Q: The target is a DUF6894 domain-containing protein from Methylobacterium: MRLMARYFFDVHDSQVTTLDEYGAECADRAAVADEALRVLCEIAGDWPQRHLHHGLRVTVRDGSGHIVHAASIQLSAQWLDEDRPATTPSTRTSGIAA

The starting nanobody, numbered sequentially along its chain, is: QVQLVESGGGLVQAGGSLRLSCAASERTDSIKGMGWFRQAPGKEREFVAAILPRFGITDYADSVKGRFTISRDNNKNTISLQMNSLKPEDTAVYYCAAKDIYSLDGSESEYDHWGQGTQVTVSS

Computed backbone of the complex, before any changes:
């Protein structure tokens, strides 16, 4: 016996909340968690620079409107060579044993 | 089978407005992104706007930002494109398209379903 329920996956970025108008049918809590992660990853992956250094968060509402789950993703990136000394441009530094 | 039907095209003078609509034949969980493309005679088809109808998240080509607004209806199977401040260079056949991923990316290859197109003509 499979009991499906509809859950709504609202998307929050730093300034805007968008409500999930469709929802998704989920058989259990694992399916709810998987859908929340899928929404986060697909939206973040579509435009990573838009979400860089920002949080993207999903809150899950059940059919009664209660929030029952939340998930988040945060992207960060930085260049590690921006303060490199301008002394030996062609020398690879390998003084530490690999 | 998902079929997309555009409506609302026509002839309008520069500075005018038009509203295009695109209806999907049936709701399906496989439709996650929708958008509009356009193709002028002798040119490649270009991205205009995209929406994730489930969430209302949108993006636009630089050439139409501030003038065009893509939106969803309360009916989940219909999106619209409000085109204001129209210019002669907006003259094209406008196509509705849909894809099965939550993505606003304007790459044509991501879109699996296409409408037949509707003509928009902007006279000077």
């Amino acid at each position: 016996m499979r009991l499906m329920a509809r859950y709504f996956f609202d998307v929050h970025d730093s300034q805007v909340t968008t409500l999930d108008e469709y929802g998704a049918e989920c058989a259990d809590r694992a399916a709810v968690a998987d859908e929340a992660l899928r929404v986060l990853c697909e939206i973040a992956g579509d435009w990573p620079q838009r979400h860089l250094h920002h949080g993207l968060r999903v809150t899950v509402r059940d059919g009664s409107g209660h929030i029952v789950h939340a998930a988040s993703i945060q992207l960060s990136a930085q260049w590690l060579d921006e303060d490199r000394p301008a002394t030996t441009p062609s020398t690879r530094t390998s003084g530490i044993a690999a | 089978q998902v079929q997309l039907v555009e409506s609302g095209g026509g002839l309008v003078q520069a500075g005018g407005s038009l509203r295009l609509s695109c209806a999907a034949s049936e709701r399906t969980d496989s439709i996650k992104g929708m958008g509009w493309f356009r193709q002028a005679p002798g040119k490649e088809r270009e991205f205009v706007a995209a929406i994730l109808p489930r969430f209302g998240i949108t993006d636009y080509a630089d050439s139409v930002k501030g003038r065009f607004t893509i939106s969803r209806d309360n009916n989940k199977n219909t999106i619209s494109l409000q085109m204001n401040s129209l210019k002669p260079e907006d003259t094209a056949v406008y196509y509705c398209a849909a894809k099965d991923i939550y993505s606003l990316d304007g790459s044509e290859s991501e879109y699996d379903h296409w409408g037949q197109g509707t003509q928009v003509t902007v006279s000077s």

A: All structures and changes in binding here are computed by a model, not measured.

Q: The first trial is Y102L, in CDR3. The binder's Y102 rests against the target's E42 and hydrogen-bonds to it through the backbone. Is this a gain or a loss?

A: A predicted loss. The variant has no reliable docked position, so its contacts cannot explain why. The starting design remains the parent, the best so far and the base for the next mutation.

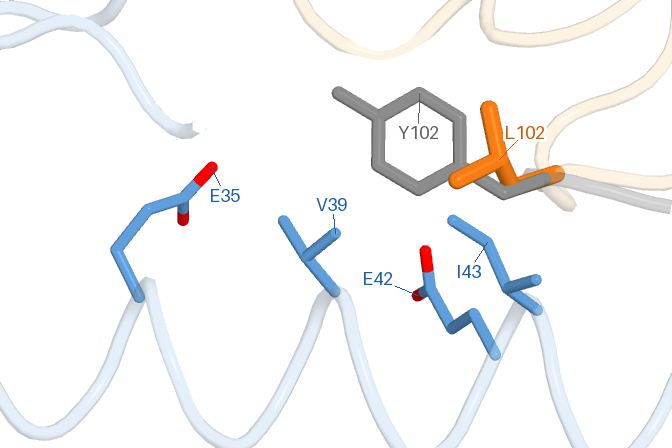
Y102L near the target's E35, V39, E42 and I43, with the old side chain gray, the new one orange and target residues blue. Dashes in these pictures mark polar contacts in a single prediction; some don't hold up in repeat predictions, and the text doesn't count them.

Q: Next is K32R+I57F. In CDR1, K32 forms a salt bridge with the target's E42, near its like-charged R38. In CDR2, I57 only grazes the target's T18 and I43. Does this variant bind less well than the parent?

A: No, it is predicted to bind far better, and becomes the parent. R32 pairs with the target's E35 and lies against R38, while F57 rests on T18. Nearby contacts rearrange, and the binder's D29 and D100 gain hydrogen bonds to the target's E25 and R38. Both larger side chains may fill the interface better, but this trial cannot divide the credit.

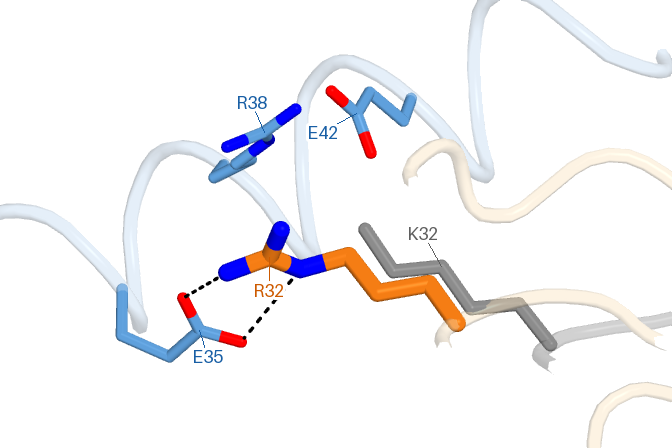
K32R with the target's E35, R38 and E42.

Q: In CDR3, D100 makes a backbone hydrogen bond to the target's R38, and D105 just brushes its D46. With D100Y+D105I, would the binder hold on more firmly?

A: No, less firmly, by the prediction. I105 settles against the target's D46, but Y100 finds no lasting contact. Losing the bond to R38 may outweigh the new packing, though either mutation could be responsible.

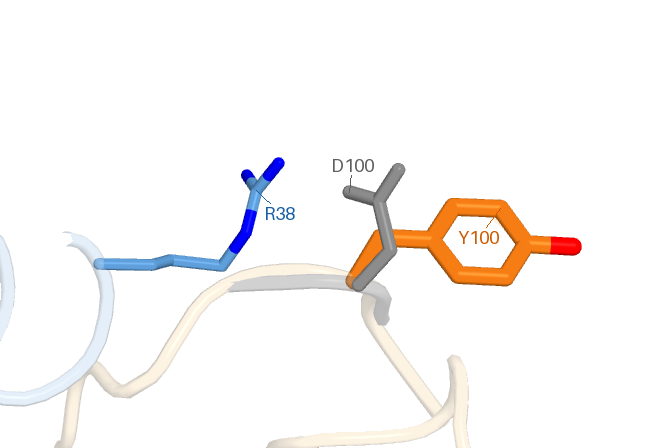
D100Y with the target's R38.

Q: The binder's R32 pairs with the target's E35 and leans on R38. What is the verdict on R32K: help, hindrance or neither?

A: A large predicted hindrance, with no dependable binding arrangement left. Lysine keeps the charge, so arginine's reach and flat guanidinium group, which can stack and donate several hydrogen bonds, probably matter. The parent keeps R32.

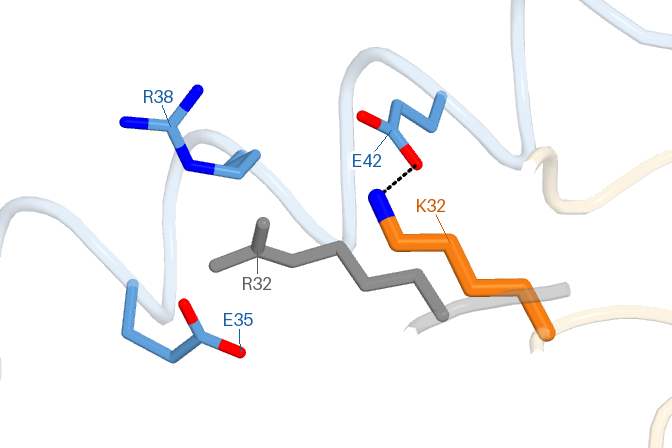
R32K with the target's E35, R38 and E42.

Q: The binder's F57 lies on T18, in a target strand. How does F57T stack up against the parent?

A: Far behind it in predicted binding. T57 makes no consistent contact, and the binder's F55 takes up packing on T18. Threonine is probably too short to cover this surface as a ring does.

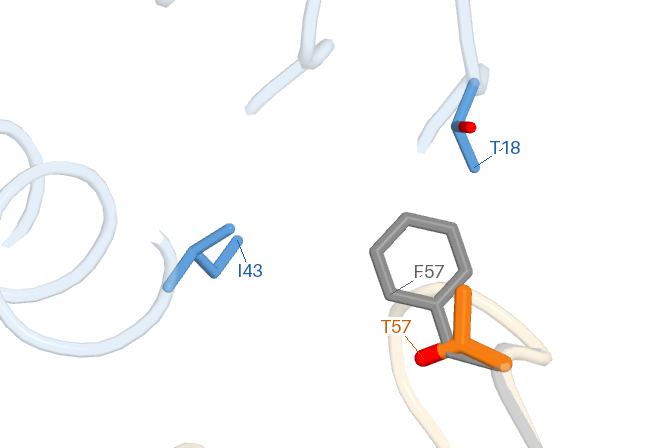
F57T with the target's T18 and I43.

Q: In CDR3, I101 sits against the target's helical E42. Is I101S a gain or a loss?

A: Seemingly a loss, in the model. S101 hardly reaches E42. The binder's D100 gains a salt bridge with the target's R38, but its D29 loses the bond to the backbone of E25. Glutamate has a nonpolar stem, which isoleucine probably covers better than serine.

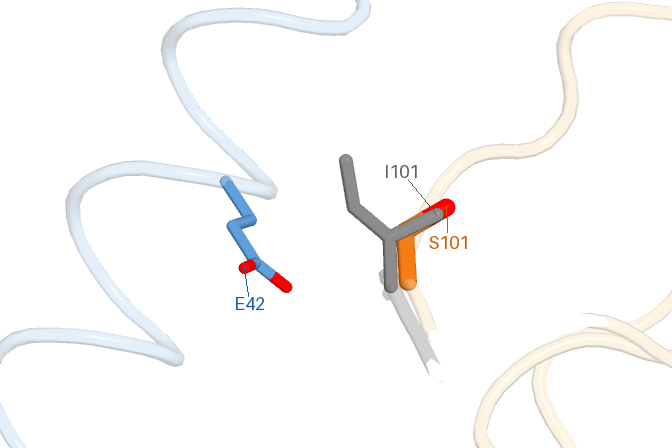
I101S with the target's E42.

Q: Now R54L+Y102F. In CDR2, R54 forms salt bridges with the target's D20 and E35, contacts A24 and bonds to the backbone of G23. Y102 now hydrogen-bonds to the target's E35, besides packing on V39 and E42 and keeping its backbone bond. Does this variant bind less well?

A: Yes, far less well in the prediction, and it cannot be docked with confidence. Removing a positive charge from between two acidic residues is a plausible cause, but both mutations take a partner from E35.

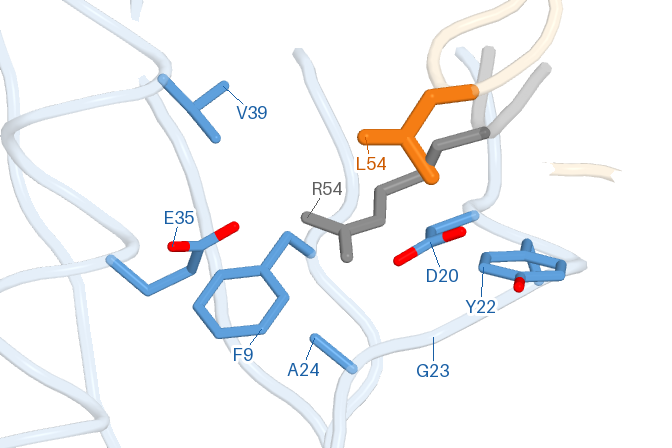
R54L with the target's F9, D20, Y22, G23, A24, E35 and V39.

Q: S103, in CDR3, hydrogen-bonds to the target's D46. Would S103G give a firmer hold?

A: No, a much weaker one is expected, and the model finds no convincing placement. Glycine has no hydroxyl to offer the carboxylate, and it may also loosen the loop.

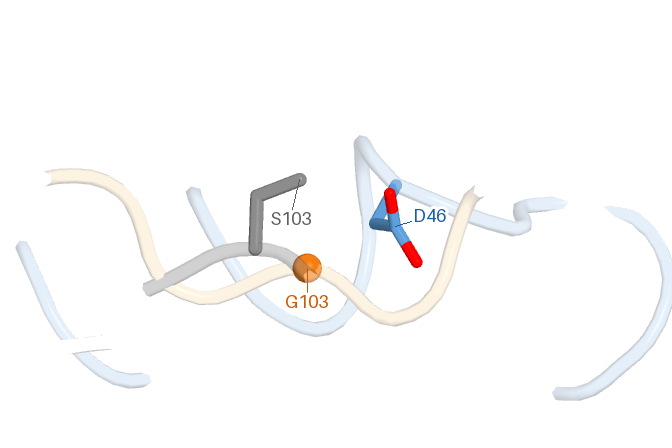
S103G with the target's D46.

Q: The binder's D100 bonds through its backbone to the target's R38. Is D100N a help, a hindrance or neither?

A: Neither, really; predicted binding is about the same, and the parent stays. N100 keeps the backbone bond. Asparagine has nearly aspartate's shape, which suggests that the negative charge is dispensable here.

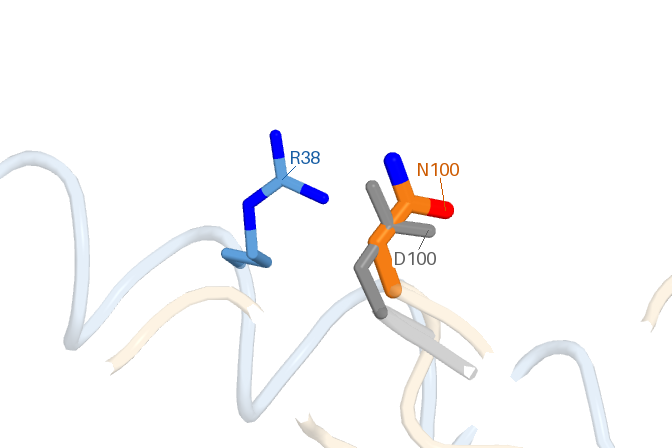
D100N with the target's R38.

Q: Take Y102F alone. Y102 touches the target's V39 and E42, with a backbone bond to E42 and another hydrogen bond to E35. How does the variant compare with the parent?

A: It is predicted to fall behind. F102 keeps the V39 and E42 contacts but loses the bond to E35, and the binder's R54 lets go of the target's G23. Perhaps the ring is a poor fit without a hydroxyl bond to offset its bulk. The setback is smaller than with R54L+Y102F, suggesting that R54L did harm of its own.

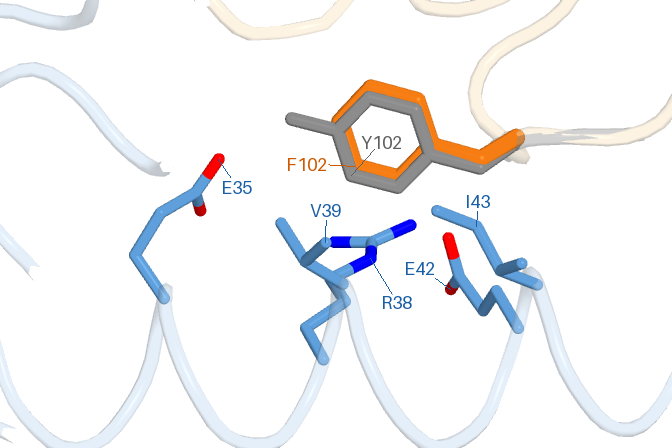
Y102F with the target's E35, R38, V39, E42 and I43.

Q: What about R32S, replacing the arginine that pairs with the target's E35 and lies along R38: gain or loss?

A: A large computed loss, with no trustworthy docked structure. Serine offers neither charge nor reach. Together with the lysine result, this points to a need for arginine in particular.

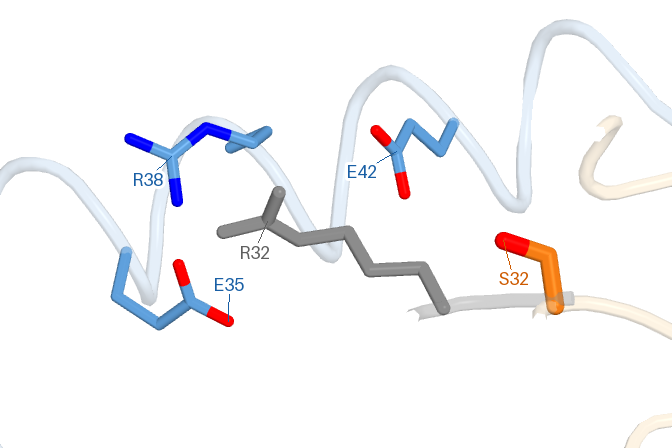
R32S with the target's E35, R38 and E42.

Q: S103L replaces the serine that hydrogen-bonds to the target's D46. Does it bind less well than the parent?

A: Yes, far less well, the model predicts, and its placement is uncertain. Leucine's side chain cannot bond to a carboxylate and may crowd it. Since glycine also fares badly, the missing hydroxyl is the likely common cause.

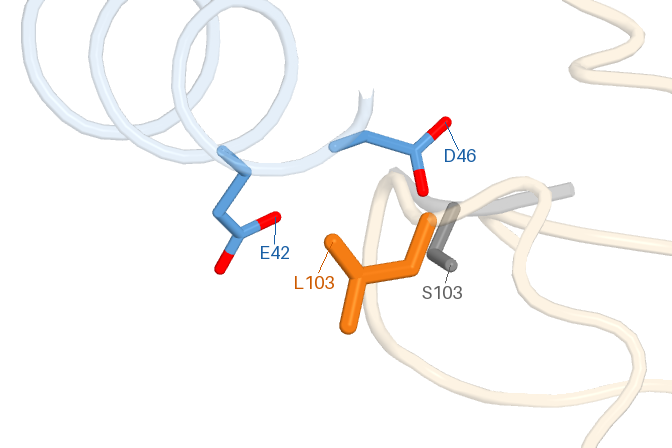
S103L with the target's E42 and D46.

Q: In CDR2, F55 covers the target's V11, V39 and I43, while F57 rests on T18. Would F55L+F57W hold the target more firmly?

A: No, about as firmly as before in the model, so neither mutation is kept. L55 contacts only the target's V11 and T18, while W57 spreads over V11, T18 and I43 and hydrogen-bonds to T18. The larger ring may make up for the smaller neighbour on this mostly hydrophobic patch.

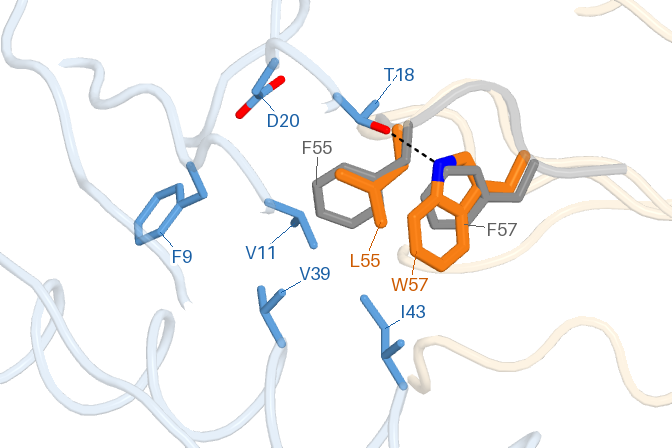
F55L+F57W with the target's F9, V11, T18, D20, V39 and I43.

Q: Y102L comes up again, now on the parent carrying K32R+I57F. Here Y102 bonds to the target's E35, packs on V39 and E42, and has its backbone bond to E42. Help, hindrance or neither?

A: A predicted help, and this becomes the parent. L102 keeps the V39 and E42 contacts and gives up the bond to E35. The binder's R32 now pairs with both E35 and E42, and its P53 and R54 regain contacts with the target's Y22 and E21. Leucine may allow closer seating than a ring does. The same mutation hurt the starting design, so its benefit apparently depends on R32, F57 or both.

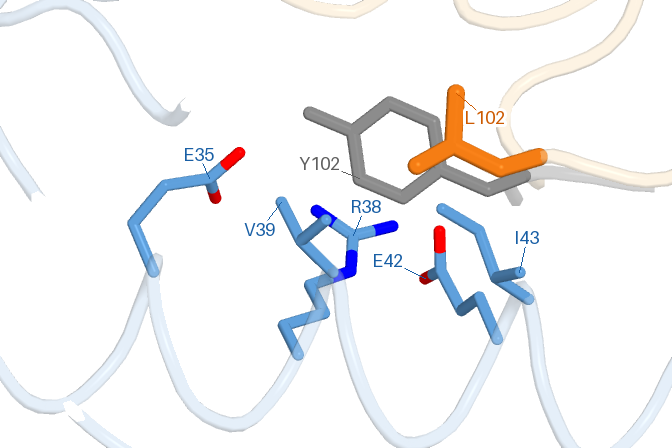
Y102L with the target's E35, R38, V39, E42 and I43.

Q: In CDR1, R27 sits near the target's R6, another positive charge. How does R27Y stack up against the parent?

A: Ahead of it in predicted binding, so Y27 is carried forward. It packs against Y22 in a target loop. Trading repulsion for contact between aromatic residues probably explains the gain, although the binder's framework K76 now comes near R6.

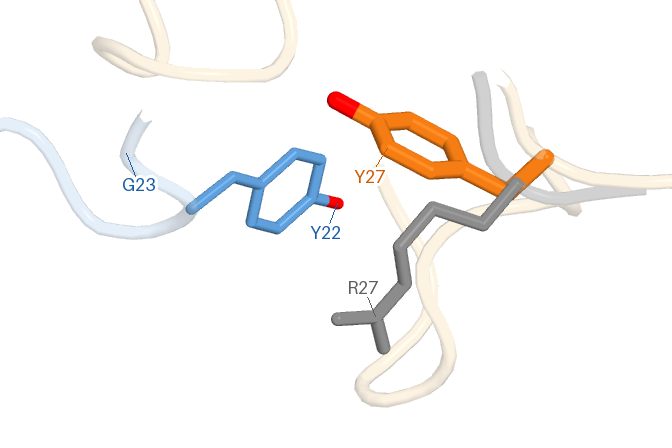
R27Y with the target's Y22 and G23.

Q: Consider R54S+F57W. R54 pairs with the target's D20 and E35, lies against D20 and Y22, and shares a backbone bond with E21. F57 rests on the target's T18. Is this a gain or a loss?

A: A large predicted loss, with no reliable bound structure. Tryptophan was tolerated at 57 alongside L55, so suspicion falls on S54, which cannot form the salt bridges. Neither mutation is isolated, though.

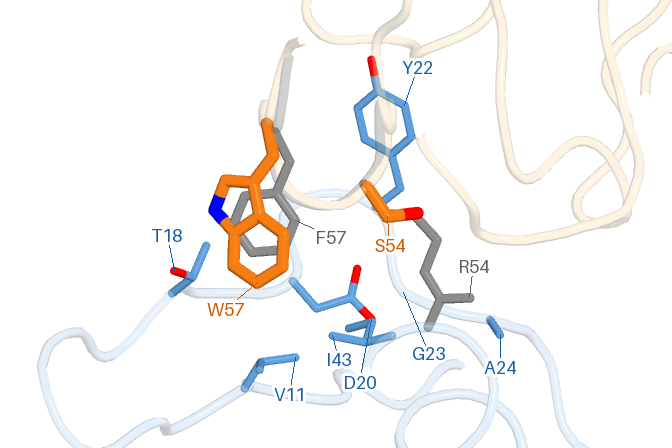
R54S+F57W, laid onto the parent's pose, with the target's V11, T18, D20, Y22, G23, A24 and I43.

Q: In R32N+R54L, R32 starts out paired with the target's E35 and E42, and R54 with its D20 and E35. Does this variant bind less well?

A: Yes, it is expected to bind far less well, and the model cannot place it securely. Two neutral side chains probably leave this acidic cluster without the partners it needs, but their separate effects are unknown.

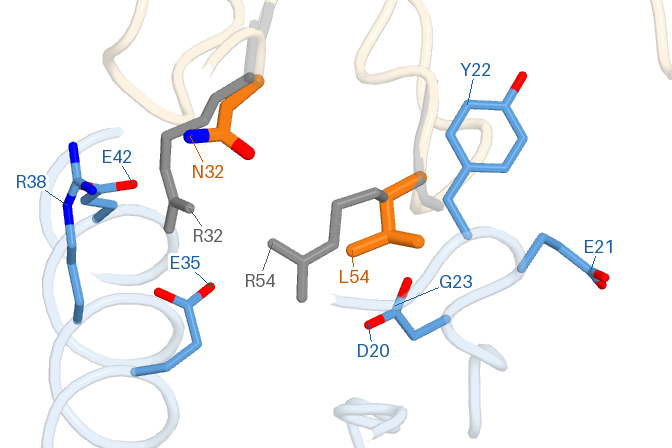
R32N+R54L, laid onto the parent's pose, with the target's D20, E21, Y22, G23, E35, R38 and E42.

Q: The binder's D100 still has its backbone bond to the target's R38. Would D100V give a firmer hold?

A: No, a far weaker one is predicted. V100 has no stable contact and the binder shifts. Its F57 gains the target's V11 and I43, but its D29 loses R6, A24 and E25. Since asparagine was tolerated, a small polar side chain may support a loop shape that branched, hydrophobic valine disturbs.

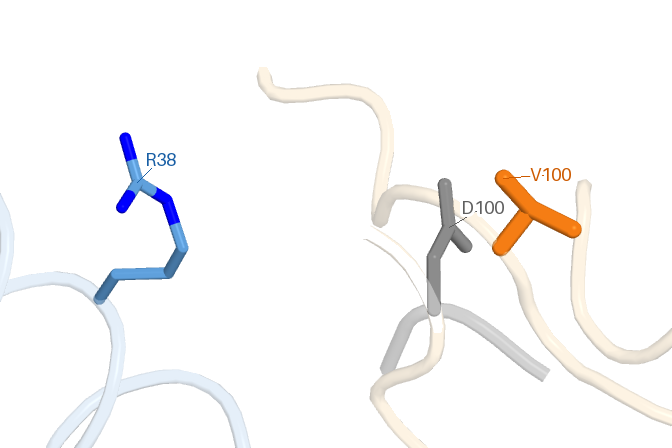
D100V with the target's R38.

Q: Which design is best overall?

A: The one carrying R27Y+K32R+I57F+Y102L, which has a confidently modelled interface and is predicted to bind far better than the start: QVQLVESGGGLVQAGGSLRLSCAASEYTDSIRGMGWFRQAPGKEREFVAAILPRFGFTDYADSVKGRFTISRDNNKNTISLQMNSLKPEDTAVYYCAAKDILSLDGSESEYDHWGQGTQVTVSS

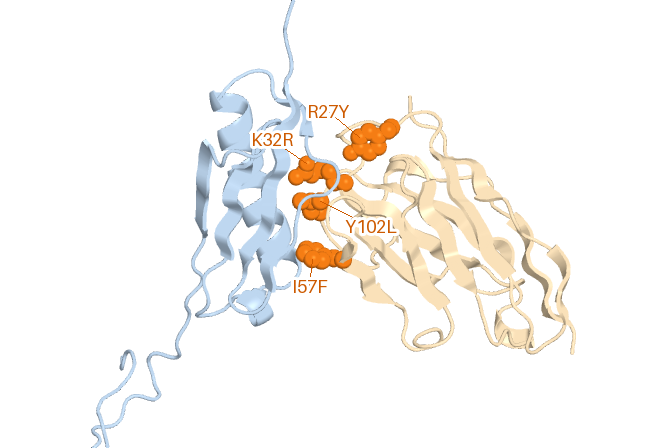
The whole final complex, with the target pale blue, the binder pale orange and side chains that differ from the start as orange spheres.

Q: What does this target want from a binder?

A: The predictions favor arginines at binder positions 32 and 54, facing the target's acidic D20, E35 and E42. The evidence is direct for 32, while 54 was only changed alongside other mutations. They also favor serine at 103 for the target's D46, and aspartate or asparagine at 100 beside its R38.

Around these polar contacts, they favor tyrosine at binder position 27 against the target's Y22, and large hydrophobic residues at 55 and 57 over its V11 and T18. Isoleucine at 101 and leucine at 102 suit the target helix around V39, E42 and I43, though that leucine helps only with R32 and F57 in place.

The predictions argue against lysine or serine at 32, removing the charge at 54, threonine at 57, valine at 100, serine at 101, phenylalanine at 102, and glycine or leucine at 103.